Side-chain substitutions in a minibinder designed against CheW

The target is the bacterial purine-binding chemotaxis protein CheW.

Target sequence: MTVPRIEAEDRDLVLFRSGDLLCGIDVARVQEINRNLDITVVHRAPDYVRGVLNLRGQLLTVIDLRRKLGMESVSIDSNMRVVVVRRDGVEVGLLVDQIVDIITADSLNTEPPPANVAGVGGIFFSAVYKMETALAAVLDLDRVLEK

Starting binder sequence: MSFKKELVAFQAEQAQALIDGKITREEYSDALFDFHYGGKHQSRATKKLFLLALFAGQAEDYKESLRELIEMLRRLQ

This is the structural model for those sequences.
Amino acid sequence: MTVPRIEAEDRDLVLFRSGDLLCGIDVARVQEINRNLDITVVHRAPDYVRGVLNLRGQLLTVIDLRRKLGMESVSIDSNMRVVVVRRDGVEVGLLVDQIVDIITADSLNTEPPPANVAGVGGIFFSAVYKMETALAAVLDLDRVLEK
Amino acid sequence: MSFKKELVAFQAEQAQALIDGKITREEYSDALFDFHYGGKHQSRATKKLFLLALFAGQAEDYKESLRELIEMLRRLQ
Repeated sequence: MTVPRIEAEDRDLVLFRSGDLLCGIDVARVQEINRNLDITVVHRAPDYVRGVLNLRGQLLTVIDLRRKLGMESVSIDSNMRVVVVRRDGVEVGLLVDQIVDIITADSLNTEPPPANVAGVGGIFFSAVYKMETALAAVLDLDRVLEK
Repeated sequence: MSFKKELVAFQAEQAQALIDGKITREEYSDALFDFHYGGKHQSRATKKLFLLALFAGQAEDYKESLRELIEMLRRLQ
């Protein structure tokens, strides 16, 4: 009798778009996905800070992911979502253009990021997941949330 | 009732209540959040189901998405 194999290196990803780029975030790092887009601009914040959002009475800093990745910022539109992530006990929102899916990414189709992903520096990504029809760039949240 | 059956029943109930207009999309999201973080429902599988249920309720065609979610949840029983 053999012990069943466990797929220890597979992980779940939230997939979303920032511009034309398909990105992923490890589900383990995501607190929630929220459709509240009532973001208040914060004066003198860095240009990659879209503003603050009141979620259940708590203020959440919202990062403009497009700006962080070196893309042009766009006006808020109803398909956008705030992905709330946690880093070292601190919650931050990422403004994304559209949530696409939530999937399990097998380790056999996961590779290190190249130096450049669709015009964005590879340092922002921890991996690339190859799908049948698309390639998802998995965010390195420590680099994305770096000031 | 097992933990998985409790979670599935809860999510299906909330999804149906939202489809029926008995709760708002905000109330739906808050209920899911409180259930997930207010108990012992923090594993890889339960986090994935929580986020899937949130995503379904936030879709432009959320009633159709929630019906699909309920069908998926029934298969997990």

Binding has not been measured, and every structure and outcome described here is the output of a predictive model.

1. The first variant makes Arg25→Gln and Asp30→Glu in helix 2 of the binder. Arg25 lies close to the target's similarly charged Arg35, while Asp30 only grazes the target's Arg56. The prediction reads as a probable gain in affinity, and the variant becomes the working design. Gln25 now rests against Arg35 and Glu30 forms a salt bridge with Arg56, although binder Gln58 loses contact with target Asn34. Relief of charge repulsion and the longer reach of glutamate are both plausible causes, and their contributions cannot be separated.

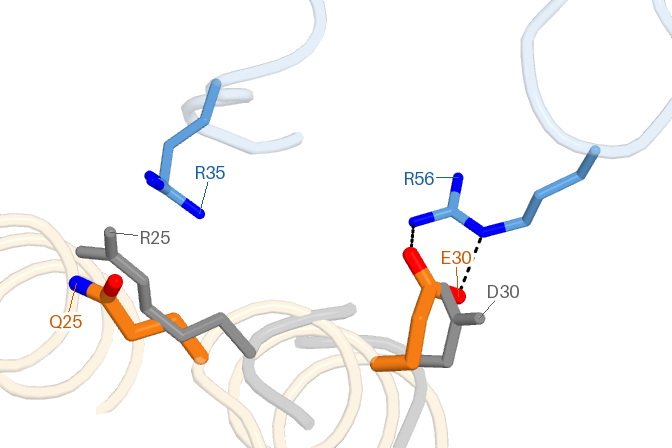
Arg25→Gln and Asp30→Glu beside target Arg35 and Arg56, with old side chains in gray, new ones in orange and target residues in blue. Only one of the repeated predictions is pictured each time, with dashes for its possible hydrogen bonds; the text follows the consensus of the predictions, so the two can differ.

2. Arg44→Tyr, Lys47→Ile and Phe55→His all fall in helix 3. Arg44 forms a salt bridge with target Asp12, Lys47 lies against target Val27 and hydrogen-bonds to the backbone of target Val30, and Phe55 covers the target strand at Ile99, Val100 and Asp101. On assessment, the variant is predicted to underperform the working design by a wide margin. The model cannot place it reliably on CheW. Loss of the polar anchors may be responsible, as may a more polar ring beside Ile99.

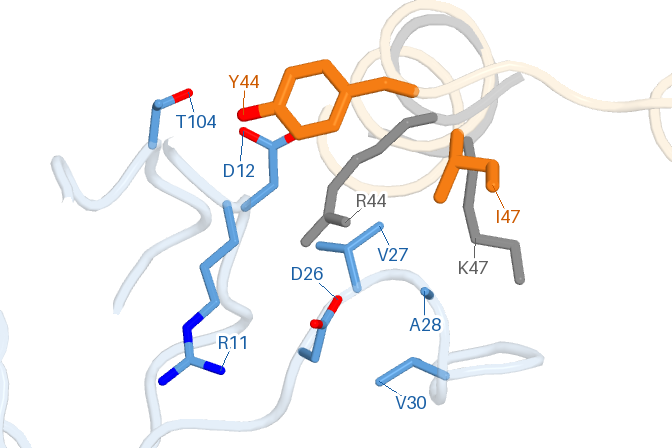
Arg44→Tyr and Lys47→Ile superimposed on the earlier design's pose, near target Asp12, Val27 and Val30.

3. Arg44→Ala and Lys47→Gly remove the side chains that reach target Asp12, Val27 and Val30, leaving binder Phe55 in place. After these mutations, predicted affinity is much lower. No dependable binding geometry emerges, so changing this pair is sufficient to unsettle the modelled complex. Beyond the missing contacts, the flexibility of glycine may weaken helix 3.

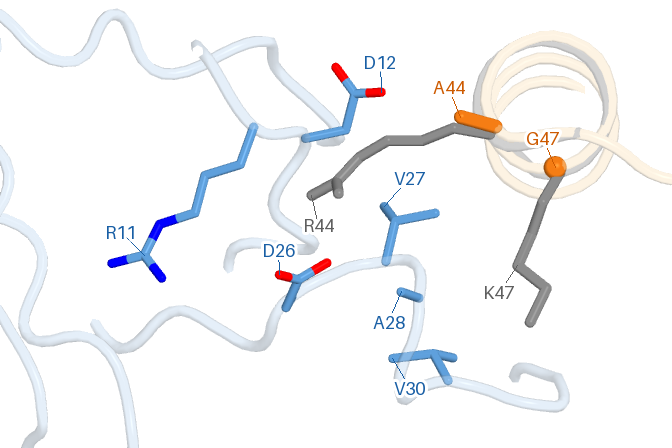
Arg44→Ala and Lys47→Gly overlaid on the earlier design's pose, with target Asp12, Val27 and Val30.

4. Glu26→Trp in helix 2 accompanies Lys48→Asn in helix 3. Glu26 pairs with target Arg35, while Lys48 lies against target Asp12, forms a salt bridge with it and hydrogen-bonds to target Thr104. The model points to a large probable loss in affinity. The binder's position is uncertain, perhaps because neither replacement is charged and asparagine lacks the reach of lysine.

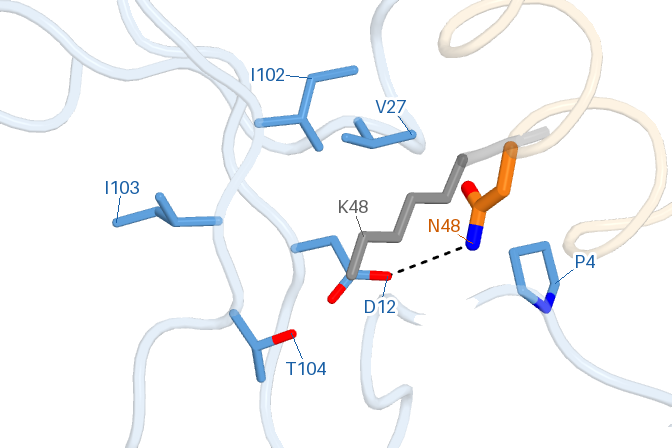
Lys48→Asn with target Asp12, Ile102 and Thr104.

5. This variant combines Tyr37→Leu, Arg44→Asn and Leu52→Met. Tyr37, in helix 2, rests on target Gln31 and hydrogen-bonds to its backbone and side chain; in helix 3, Arg44 pairs with target Asp12 and Leu52 meets target Ile102. The binder is expected to fall far short of the working design. It adopts a different pose, with Asn44 against target Ala28 and only glancing contacts from Leu37 to target Glu32 and from Met52 to Ile102. The lost polar interactions probably help to set the binder's orientation.

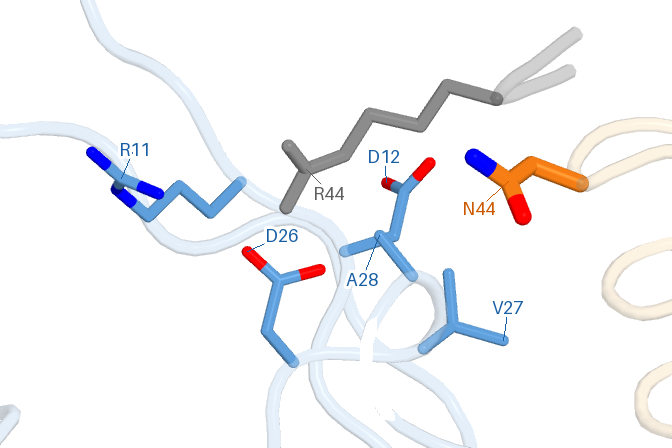
Arg44→Asn near target Asp12, Val27 and Ala28.

6. Glu30→Asp shortens the partner of target Arg56, and Phe50→Arg replaces a helix 3 ring that brushes target Gln31. With these mutations, computed affinity is much lower. Neither new residue holds a lasting contact with CheW, and binder Tyr37 loses its packing and backbone hydrogen bond at Gln31. Binder Lys47 gains a hydrogen bond to the backbone of target Ala28, and Lys48 meets target Ile102, without compensating. Aspartate seems too short for Arg56, as in the starting design, though the new arginine may also disturb Tyr37.

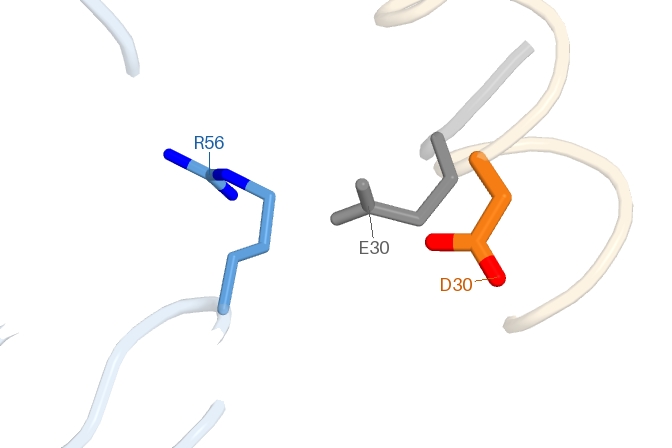
Glu30→Asp opposite target Arg56.

7. Glu30→Trp and Tyr37→Thr alter the helix 2 residues that engage target Arg56 and Gln31, respectively. The likely result, as modelled, is a large loss in affinity. Trp30 lies against Arg56 without a salt bridge, Thr37 makes no consistent contact, and the pose shifts, with binder Arg44 losing its bridge to target Asp12. Threonine probably cannot span the distance to Gln31, and tryptophan offers bulk but no complementary charge.

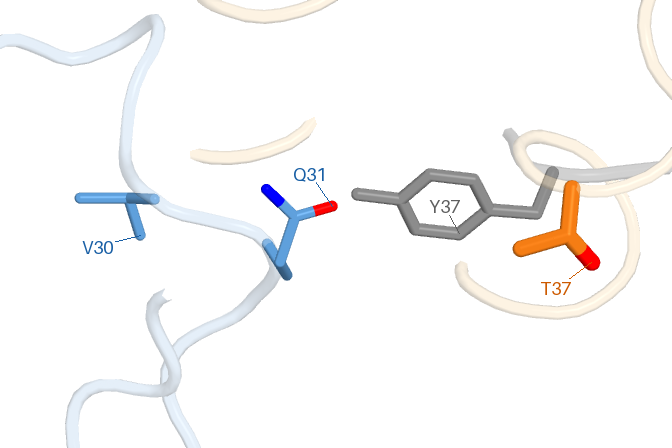
Tyr37→Thr beside target Val30 and Gln31.

8. Glu30→Gln, Tyr37→Thr and Lys48→Leu replace, in turn, the binder's partners for target Arg56, for Gln31, and for Asp12 and Thr104. The variant is predicted to perform far below the working design. Its placement is unresolved, plausibly because charge pairing is removed from both helices while the tyrosine's reach is also lost.

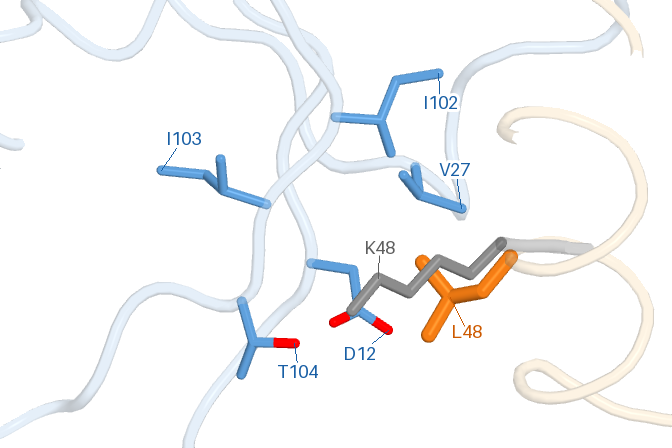
Lys48→Leu superimposed on the earlier design's pose, among target Asp12, Ile102 and Thr104.

9. Lys48→Ser and Phe50→Ile act on helix 3, where the lysine engages target Asp12 and Thr104 and the ring lightly contacts target Gln31. After the change, expected affinity is much lower. The model finds no reliable arrangement of the complex. Short, neutral serine is the likelier cause, given the lysine's closer involvement with CheW, but a structural role for Phe50 is not excluded.

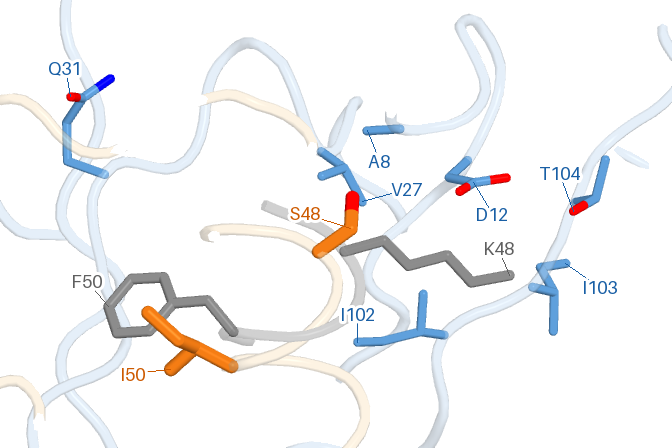
Lys48→Ser and Phe50→Ile with target Asp12, Gln31 and Thr104.

10. Arg44→His, Lys48→Asn and Leu54→Ile change both partners of target Asp12 and a helix 3 leucine that rests on target Glu32. The prediction indicates a severe loss in affinity. New contacts cannot be assigned with confidence. Histidine is mostly uncharged at neutral pH, so Asp12 is probably left without a countercharge from the binder.

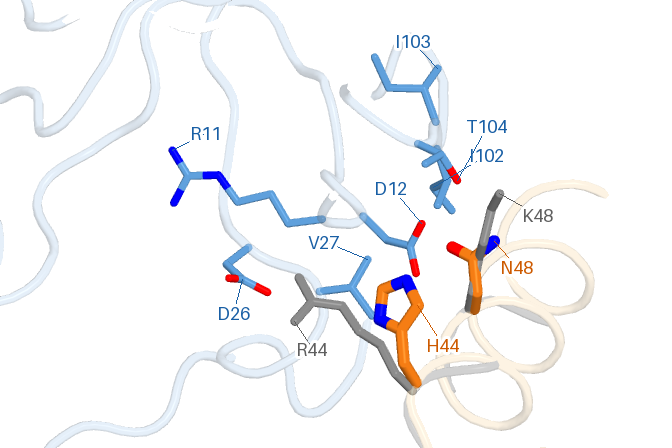
Lys48→Asn and Arg44→His overlaid on the earlier design's pose, near target Asp12 and Thr104.

11. The mutations here are Glu26→Pro, Lys48→Arg and Phe55→Arg. Glu26 pairs with target Arg35, Lys48 engages target Asp12 and Thr104, and Phe55 covers target Ile99 to Asp101. As assessed by the model, the binder greatly underperforms the working design. It has no well-defined position, even though residue 48 stays positive. Proline may distort helix 2, and a charged group may be poorly accommodated beside Ile99.

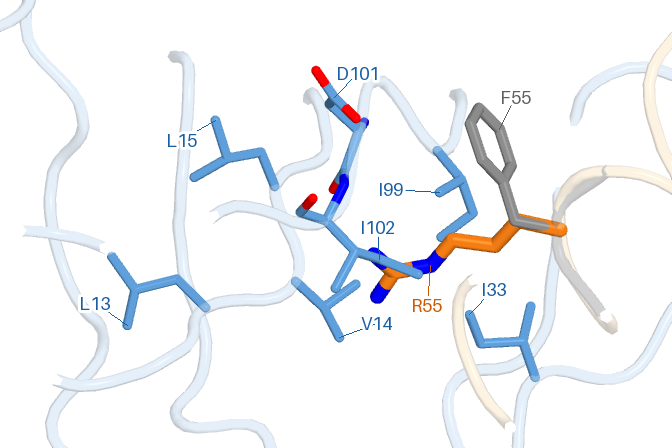
Phe55→Arg placed on the earlier design's pose, with target Ile33, Ile99, Asp101 and Ile102.

12. Tyr37→Ser shrinks the residue that hydrogen-bonds to target Gln31, and Arg44→Glu reverses the charge facing target Asp12. Following these mutations, modelled affinity is far lower. The binding geometry is uncertain. Serine is presumably too short to reach Gln31, and glutamate cannot form a salt bridge with another acid.

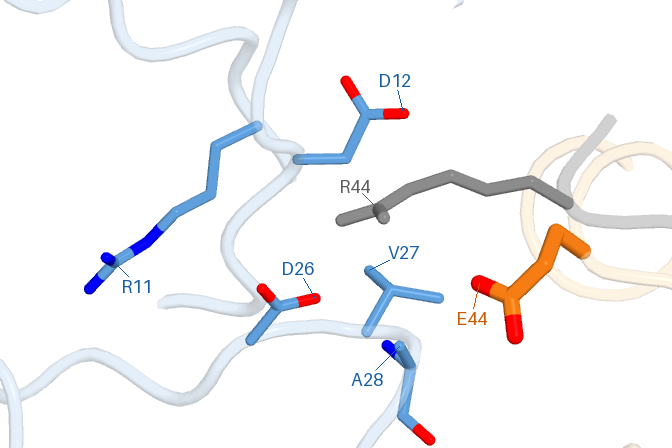
Arg44→Glu near target Arg11, Asp12 and Ala28.

13. Gln25→Val, Arg44→Lys and Lys47→Ser affect, in turn, contacts with target Arg35, with Asp12, and with Val27 and Val30. The prediction reads as a large drop in affinity. No trustworthy pose results, so keeping a positive charge at position 44 is not enough in this combination. Loss of the long Lys47 side chain is a reasonable explanation, although it is not isolated.

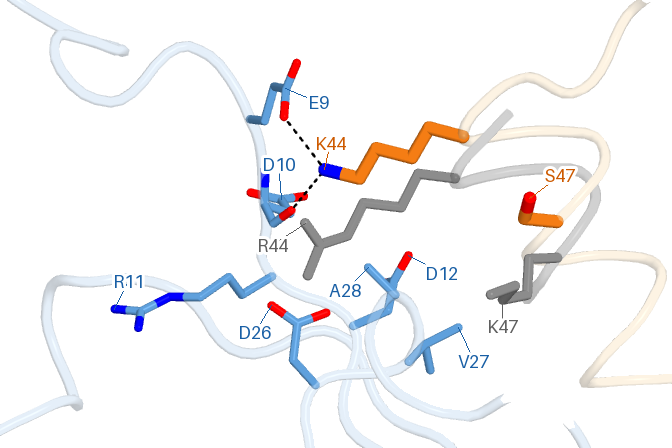
Arg44→Lys and Lys47→Ser beside target Asp12, Val27 and Ala28.

14. Phe50→Gln and Leu52→Phe replace a ring at the edge of target Gln31 and a leucine against target Ile102. The variant is computed to trail the working design by a wide margin. Phe52 still meets Ile102, but Gln50 has no persistent contact. Elsewhere, binder Tyr37 loses its hydrogen bond to the Gln31 side chain, while Leu54 and Gln58 no longer lie against target Glu32 and Ile33, respectively. These scattered losses suggest that added bulk at 52, or polarity at 50, alters how the helices sit.

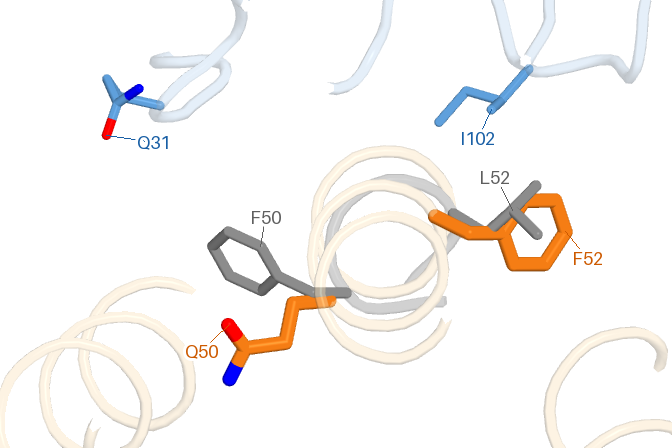
Leu52→Phe and Phe50→Gln with target Ile102 and Gln31.

15. Val8→Ile, Glu26→Asp and Phe33→Tyr are introduced together. Val8, in helix 1, has no regular contact with CheW; in helix 2, Glu26 pairs with target Arg35 and Phe33 lies across target Glu32 and Arg56. After these mutations, predicted affinity is higher, and all three pass into the working design. Asp26 and Tyr33 keep their predecessors' contacts, and Ile8 stays out of the interface. Binder Phe50 now rests on Glu32, while Tyr37 gives up its hydrogen bond to the side chain of target Gln31. A hydroxyl may suit the charged surroundings of Tyr33, but the contacts do not clearly explain the gain.

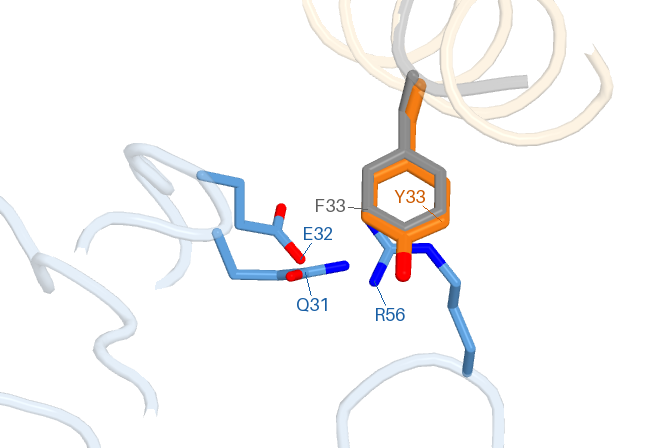
Phe33→Tyr among target Gln31, Glu32 and Arg56.

16. Tyr37→Asn, Arg44→Glu and Phe55→Met change the residues that contact target Gln31, Asp12 and the Ile99 to Asp101 strand. Against the updated working design, the model suggests a loss in affinity. Asn37 loses steady contact and Glu44 only skims target Ala28, whose backbone gains a hydrogen bond from binder Lys47. Met55 settles among target Ile33, Ile99, Asp101 and Ile102. Since methionine appears well accommodated, the cost more probably lies at positions 37 and 44.

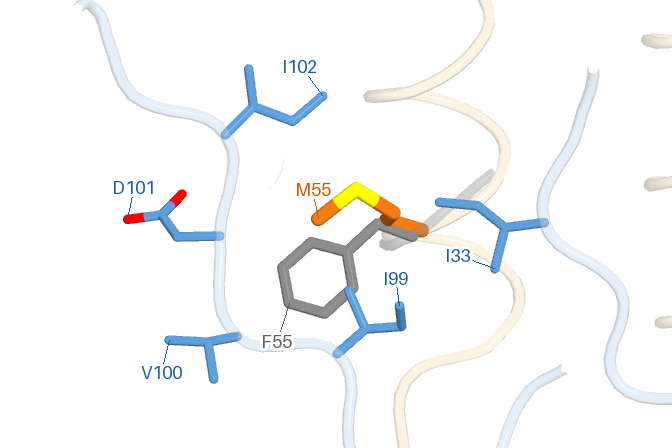
Phe55→Met with target Ile33 and Ile99 to Ile102.

17. Asp26→Asn neutralizes the partner of target Arg35, and Tyr33→Asn removes the ring spanning target Glu32 and Arg56. The binder is predicted to underperform the working design severely. Asn26 hydrogen-bonds to Arg35, and Asn33 retains only Glu32. Binder Glu30 loses its salt bridge with Arg56, which pairs with binder Asp34 instead, and Tyr37 leaves target Gln31 for Arg56. Binder Lys47 again bonds to the backbone of target Ala28. The ring may therefore organize the contacts around Arg56, although the lost charge at 26 could also contribute.

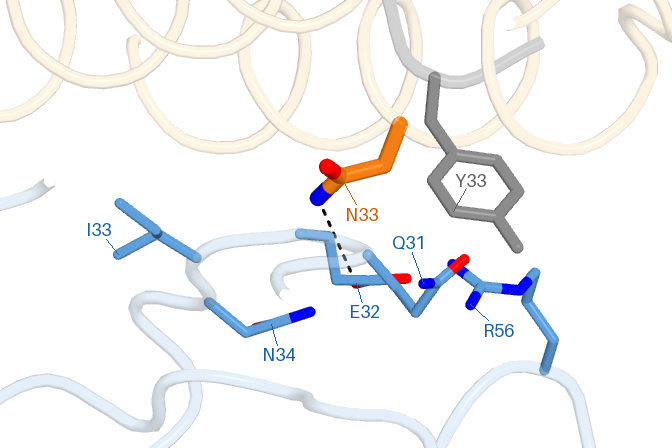
Tyr33→Asn near target Gln31, Glu32 and Arg56.

18. Leu52→Ile and Phe55→Val put β-branched side chains where the binder meets target Ile102 and Ile99 to Asp101. After these mutations, predicted affinity is about the same, and the working design is kept unchanged. Ile52 still contacts Ile102, whereas Val55 reaches only Ile99. Binder Phe50 and Gln58 lose their packing against target Glu32 and Ile33, respectively. The reduced contact has no evident cost, which suggests that hydrophobic character matters more here than an aromatic ring.

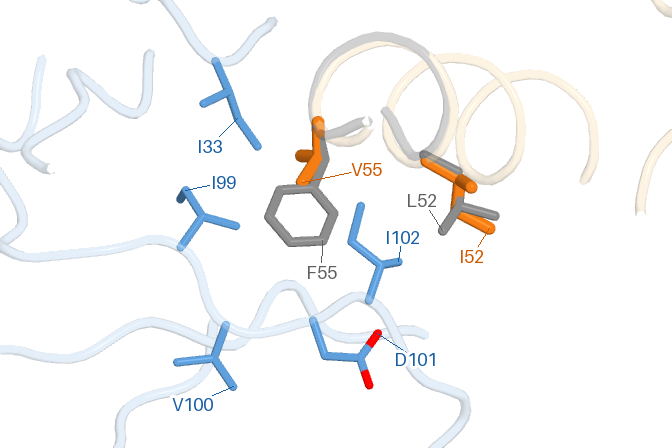
Phe55→Val and Leu52→Ile beside target Ile33 and Ile99 to Ile102.

The best design overall is variant 15, which carries Val8→Ile, Arg25→Gln, Glu26→Asp, Asp30→Glu and Phe33→Tyr. It is predicted to bind far better than the starting design, and its interface is modelled with confidence.

Final binder sequence: MSFKKELIAFQAEQAQALIDGKITQDEYSEALYDFHYGGKHQSRATKKLFLLALFAGQAEDYKESLRELIEMLRRLQ

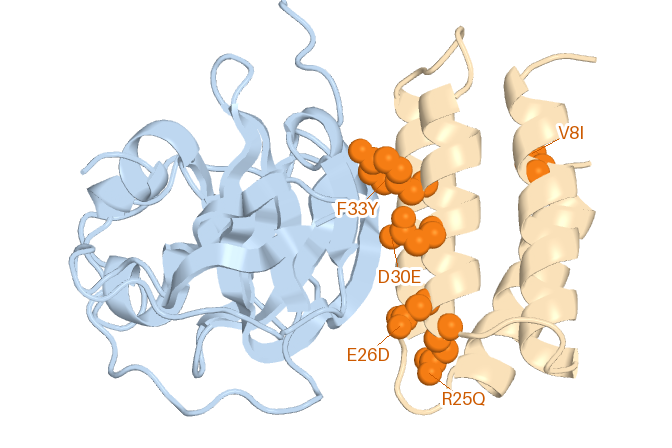
The final complex, with CheW in pale blue, the binder in pale orange and side chains that differ from the start as orange spheres.

The predictions favor a binder whose charges complement two regions of CheW, although every variant combines mutations and individual roles remain inferences. Helix 2 does best with neutral glutamine at 25 and an acid at 26 facing target Arg35, and with glutamate at 30 reaching target Arg56. An aromatic ring at 33 covers target Glu32 and Arg56, and tyrosine at 37 bonds to the backbone of target Gln31. On helix 3, the favored residues are long and basic: Arg44 and Lys48 for target Asp12, and Lys47 for target Val27 and the Val30 backbone.

The rest of the helix 3 face is largely hydrophobic. Phe50 and Leu54 rest on target Glu32, position 52 meets target Ile102, and position 55 meets target Ile99, with isoleucine at 52 and valine at 55 tolerated together. Leu51, against target Val27, Val30, Glu32 and Ile33, and Gln58, hydrogen-bonded to target Ile33 and Arg81, also carry the interface but remain untested. The predictions disfavor combinations that neutralize the salt-bridging residues, shorten Lys47, remove the rings at 33, 37 or 50, or place histidine or arginine at 55.